# Designing an antibody Fv against Csm2

An arginine stood out at this site on the CRISPR system Cms protein Csm2 from Pseudomonadota: it projected from a helix and met charged residues from both chains of the starting antibody Fv. Structures and outcomes alike were computed predictions, with nothing measured in the lab.

Target sequence: MDLSKIKFPAEAGSGIFDSVAENAAKEIRDSKVNKKTQIRKFYDELIMWNERVQHSKISKEEKYIELEPFIKMLKAKVTYAKGRGHIDEKFQSIFNHCIDQIKDAKTLQHAKLFMEAVTGYSRELEK

Starting Fv: VH: EVQLVESGGGLVQPGGSLRLSCAASGFDIEYDKMNWVRQAPGKGLEWVGQIILKDDKTTTHYAESVKGRFTISRDDSKNSLYLQMNSLKTEDTAVYYCARDDDDDDEYYWYWGQGTTVTVSS VL: DIVMTQTPLSLSVTPGQPASISCKSSQSVLFAGFVNVLNWVLQKPGQSPQRLIYEASKRLSGVPDRFSGSGSGTDFTLKISRVEAEDVGVYYCMQELKLSTFGQGTKLEIK

Numbering ran sequentially along each chain, without an antibody scheme. The arginine, target R84, began with salt bridges to heavy-chain D101 and light-chain E96. Light-chain CDR-L1 gathered around target Y80, while heavy-chain aspartates paired with target K35, K82 and K90. Each trial changed the best design so far, called the reference.

## Trial 1: heavy-chain D55P, D105A and Y108R

The binder bearing these changes was predicted to stick to the target worse than the reference. Heavy-chain D55 had paired with target K82, D105 had made a backbone hydrogen bond to target T37, and Y108 had rested against target R84 and H86. The variant could not be placed reliably, so repulsion between the new arginine and R84 was only a possibility.

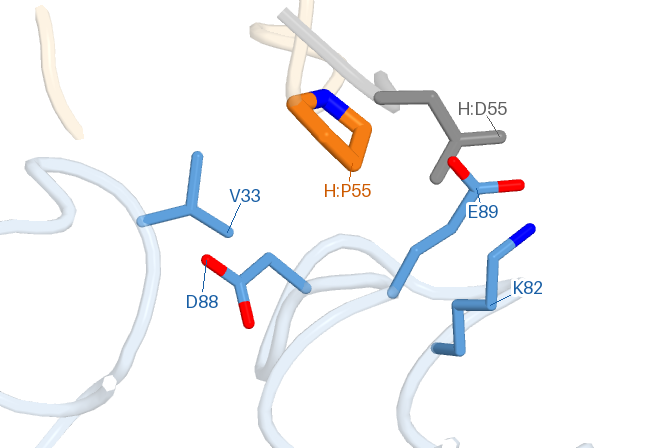
Heavy-chain D55P, with the old side chain gray, the new one orange and target V33, K82, D88 and E89 blue. Each close-up shows one of several predicted models, with close polar atoms joined by dashes; the description keeps to bonds found in a majority of the models.

## Trial 2: heavy-chain Y31R, D55K and D56T

Predicted binding by this variant trailed that of the reference. The changes removed a CDR-H1 ring lying against target K32 and the CDR-H2 acids paired with target K82 and K90. The new contacts were uncertain, but a more positive surface plausibly suited these lysines poorly.

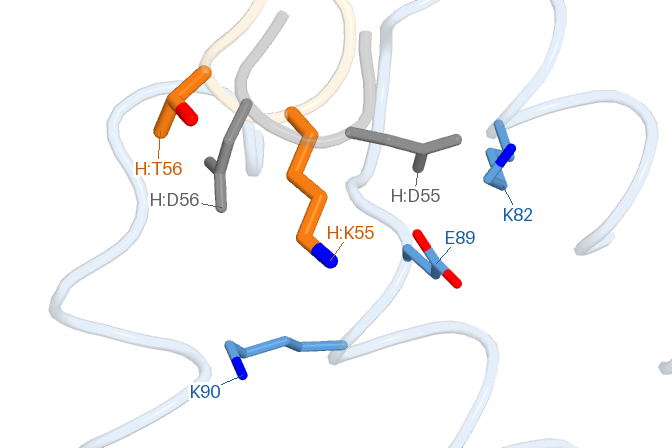
Heavy-chain D55K and D56T with target K82, E89 and K90.

## Trial 3: heavy-chain K54L and D103E

For this variant, the modelled interface bound better, and both changes were kept. In CDR-H3, heavy-chain E103 preserved the aspartate's hydrogen bond and packing with target H86 and took over the R84 salt bridge from heavy-chain D101. Heavy-chain L54 grazed target K82 and G85, where the lysine had made no lasting contact. Heavy-chain D106 also paired with target K41. Either the longer acid or the loss of a positive charge may have helped.

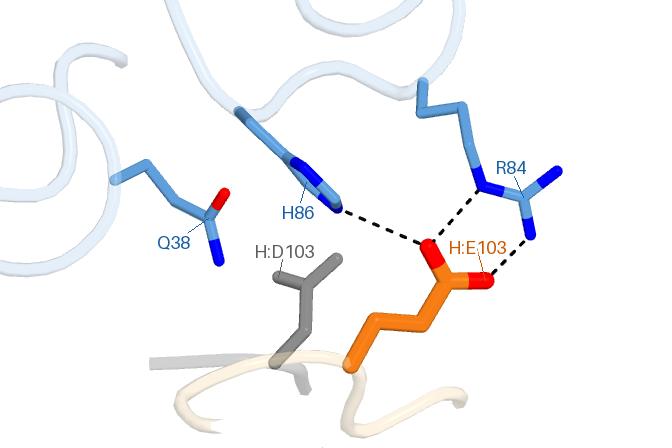
Heavy-chain D103E with target Q38, R84 and H86.

## Trial 4: heavy-chain E30R and D105F, light-chain V37T

These changes seemed to hurt predicted binding. Heavy-chain E30 had brushed target K32, heavy-chain D105 had lain against target T37, and light-chain V37 against target Y80. A polar threonine may have suited that ring less well, but no dependable structure emerged to show it.

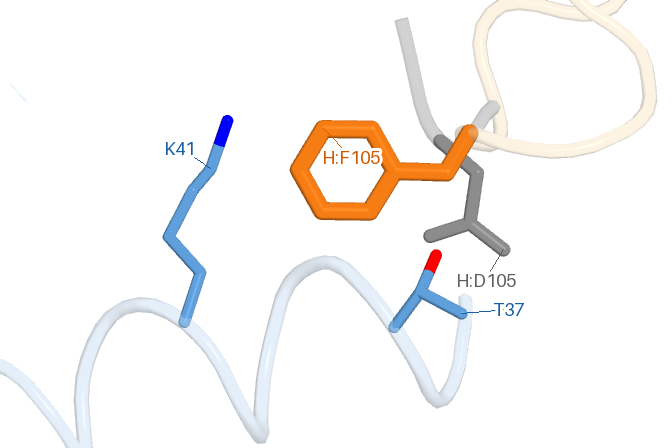
Heavy-chain D105F with target T37 and K41.

## Trial 5: heavy-chain D104E, D106G and Y108D

The computed affinity of this variant came out ahead, making it the reference. Heavy-chain Y108 had only skimmed target H86, whereas D108 formed a salt bridge with R84, and heavy-chain D101 replaced E103 as a partner of that arginine. Heavy-chain E104 gave up a hydrogen bond to target T37, and G106 a salt bridge to target K41. Better charge pairing around R84 may have outweighed those losses.

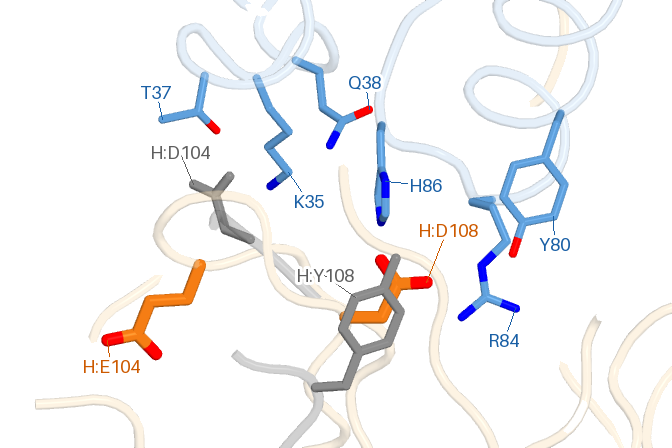
Heavy-chain Y108D and D104E with target K35, T37, Q38, Y80, R84 and H86.

## Trial 6: heavy-chain E30K, D32S and K33R

The binder bearing these CDR-H1 changes was predicted to stick better than the reference and replaced it. Heavy-chain R33 packed against target R84, where the lysine had merely been a nearby like charge. Flat arginine groups can stack, which may have helped. However, heavy-chain S32 lost the salt bridge to target K35 and position 30 stayed out of steady contact, so the contacts explained the gain only partly.

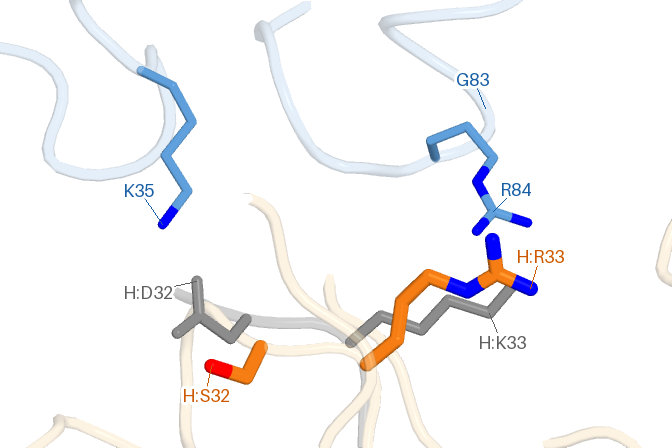
Heavy-chain K33R and D32S with target K35, G83 and R84.

## Trial 7: heavy-chain D55Y and D101S, light-chain F34Y

Predicted binding by this variant fell far short of the reference. The heavy-chain changes removed salt bridges to target K82 and R84. Light-chain Y34 still met target K77 and Y80 but no longer A76. The lost charge pairs were a likely cause, though no change was tested alone.

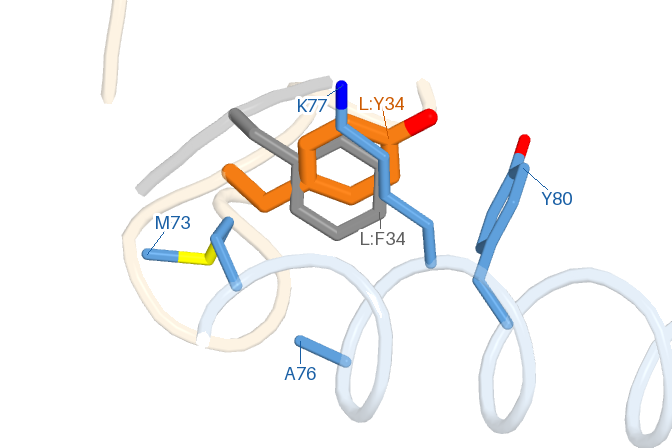
Light-chain F34Y with target M73, A76, K77 and Y80.

## Trial 8: light-chain F31Y and V35P

With these changes, the modelled interface bound far worse. Light-chain Y31 stayed against target Y80, but P35 lost the valine's contact with it. The Fv shifted, and R84 lost its salt bridge with heavy-chain D101 and its packing with heavy-chain R33. Proline may have reshaped CDR-L1, with effects reaching across the interface.

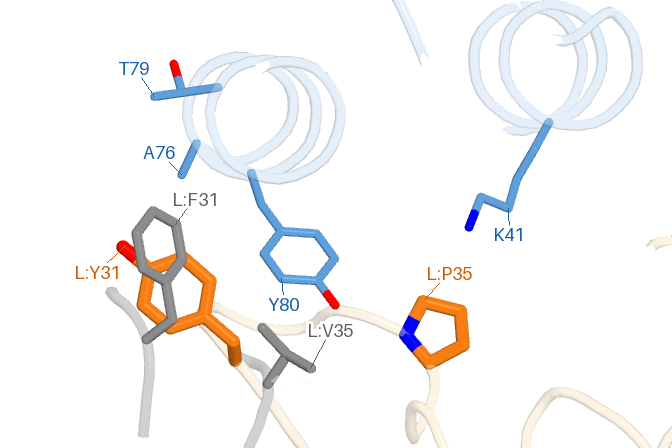
Light-chain F31Y and V35P with target K41, A76, T79 and Y80.

## Trial 9: heavy-chain D55K and E103S

This pair seemed to hurt predicted binding badly. Heavy-chain K55 gained a backbone hydrogen bond to target E89 but forfeited the salt bridge to target K82. Heavy-chain E103 had lain along target K35, Q38 and H86 and hydrogen-bonded to T37. Serine, probably too short to span that patch, only grazed K35.

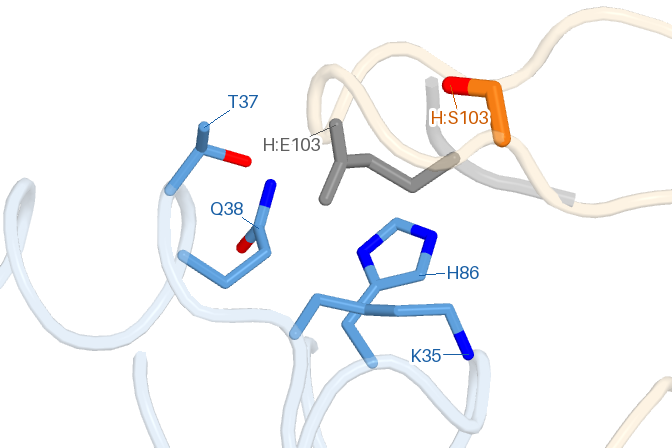
Heavy-chain E103S with target K35, T37, Q38 and H86.

## Trial 10: heavy-chain I29L and W110M

Set against the reference, this variant's computed affinity came out ahead, and both changes were carried forward. Neither position, in CDR-H1 and CDR-H3 respectively, touched the target consistently before or after. The contacts did not explain the gain, though an effect on loop support was conceivable.

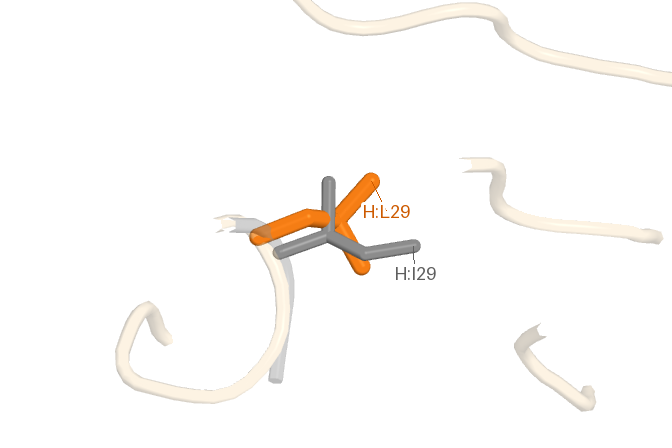
Heavy-chain I29L, with no target residue near enough to draw.

## Trial 11: heavy-chain R33Q and D105I, light-chain F31M

The binder bearing these changes was predicted to stick far worse than the reference. Heavy-chain Q33 lost the packing against target R84 and the hydrogen bond to its backbone. The Fv moved, and heavy-chain D108 also let go of R84. New packing by heavy-chain I105 on target K41 and light-chain M31 on target K77 apparently did not compensate.

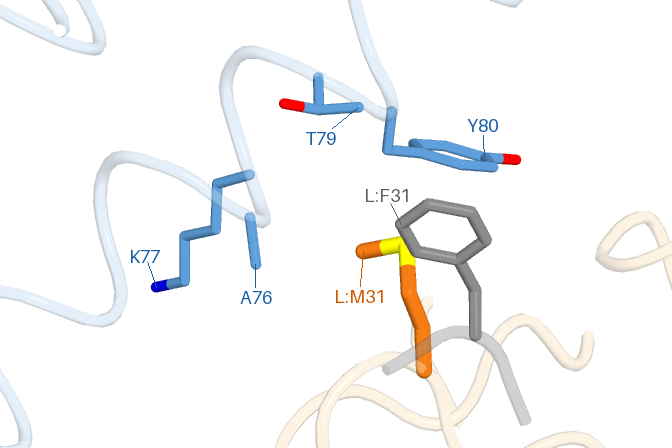
Light-chain F31M with target A76, K77, T79 and Y80.

## Trial 12: heavy-chain D105S and G106R, light-chain F34Y

Predicted binding by this variant trailed the reference by a wide margin. Heavy-chain S105 lost only a faint contact, but R106 lost the glycine's backbone hydrogen bonds to target T37 and K41. Light-chain Y34 kept target K77 while leaving A76 and Y80. Either loop could have accounted for the drop.

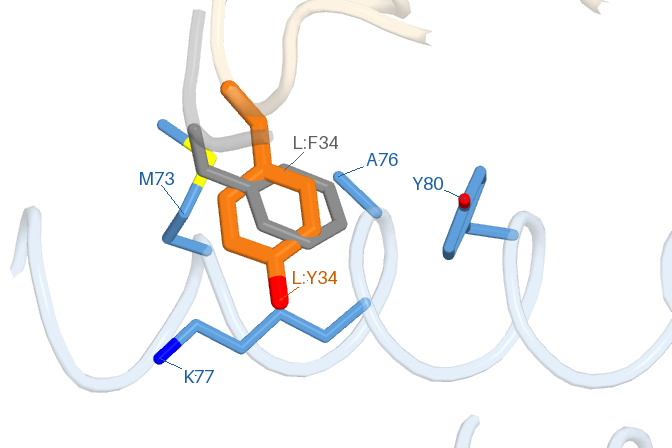
Light-chain F34Y with target M73, A76, K77 and Y80.

## Trial 13: heavy-chain E103L, light-chain E55R

For this variant, the modelled interface bound much worse. Heavy-chain L103 still lay against target Q38 and H86 but lost K35 and the hydrogen bond to T37. In CDR-L2, light-chain E55 had brushed target Y80, whereas R55 put a positive charge beside target K41, probably unfavorably. The salt bridge from heavy-chain D108 to R84 also disappeared.

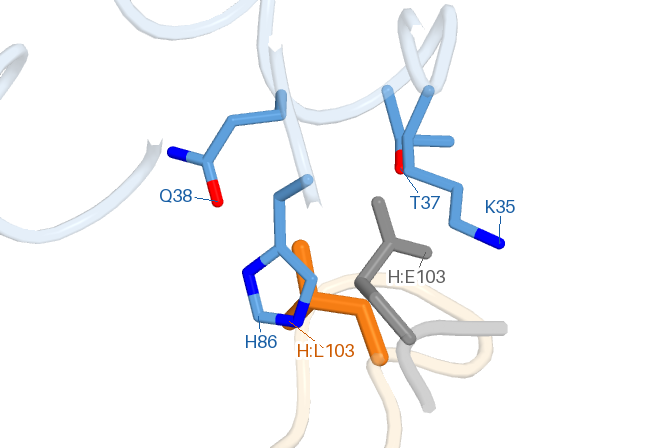
Heavy-chain E103L with target K35, T37, Q38 and H86.

## Trial 14: heavy-chain D105P and D108S

These changes seemed to hurt predicted binding severely. Heavy-chain P105 skimmed target T37 much as the aspartate had, while S108 lost the salt bridge to R84. Heavy-chain D102 also parted from target K35, and heavy-chain E103 from target T37 and Q38. The missing charge, a loop distorted by proline, or both may have been responsible.

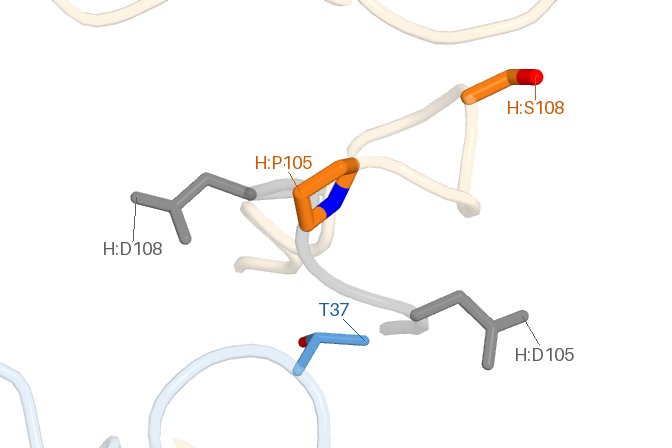
Heavy-chain D108S and D105P with target T37, the old binder overlaid on the new pose.

## Trial 15: heavy-chain L53D and G106W

The computed affinity of this variant came out far behind the reference. Heavy-chain D53 made only glancing contact with target V33, where the leucine had made no steady one. Heavy-chain W106 packed against target T37, R40 and K41 but lacked the glycine's backbone hydrogen bonds, suggesting that close backbone approach mattered more than bulk.

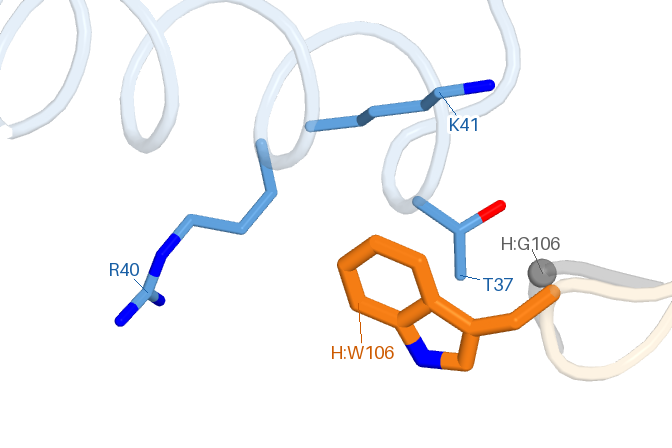
Heavy-chain G106W with target T37, R40 and K41.

## The changes carried forward

The best design came from trial 10 and was predicted to bind far better than the start, with a confidently modelled interface. It carried heavy-chain I29L, E30K, D32S, K33R, K54L, D103E, D104E, D106G, Y108D and W110M, with the light chain unchanged.

Final Fv: VH: EVQLVESGGGLVQPGGSLRLSCAASGFDLKYSRMNWVRQAPGKGLEWVGQIILLDDKTTTHYAESVKGRFTISRDDSKNSLYLQMNSLKTEDTAVYYCARDDEEDGEDYMYWGQGTTVTVSS VL: DIVMTQTPLSLSVTPGQPASISCKSSQSVLFAGFVNVLNWVLQKPGQSPQRLIYEASKRLSGVPDRFSGSGSGTDFTLKISRVEAEDVGVYYCMQELKLSTFGQGTKLEIK

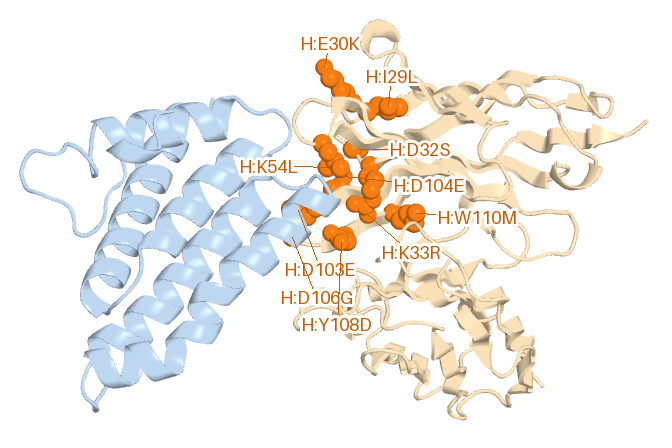
The final complex, with the target pale blue, the binder pale orange and side chains differing from the start as orange spheres.

Because changes always came in groups, preferences at single positions remained inferences. The predictions favored surrounding target R84 with acids at heavy-chain 101 and 108 and light-chain 96, plus an arginine packed alongside at heavy-chain 33. They also favored glutamate at heavy-chain 103 to span target T37 and H86, glycine at heavy-chain 106 for backbone hydrogen bonds, and aspartates at heavy-chain 55 and 102 for target K82 and K35. Around target Y80, they favored nonpolar packing from light-chain F31, F34, V35 and V37.

The predictions disfavored combinations that removed an R84 salt bridge without replacing it, took the acid from heavy-chain 55 or 103, put bulk at heavy-chain 106, or introduced hydroxyl groups or proline into the light-chain cluster around Y80.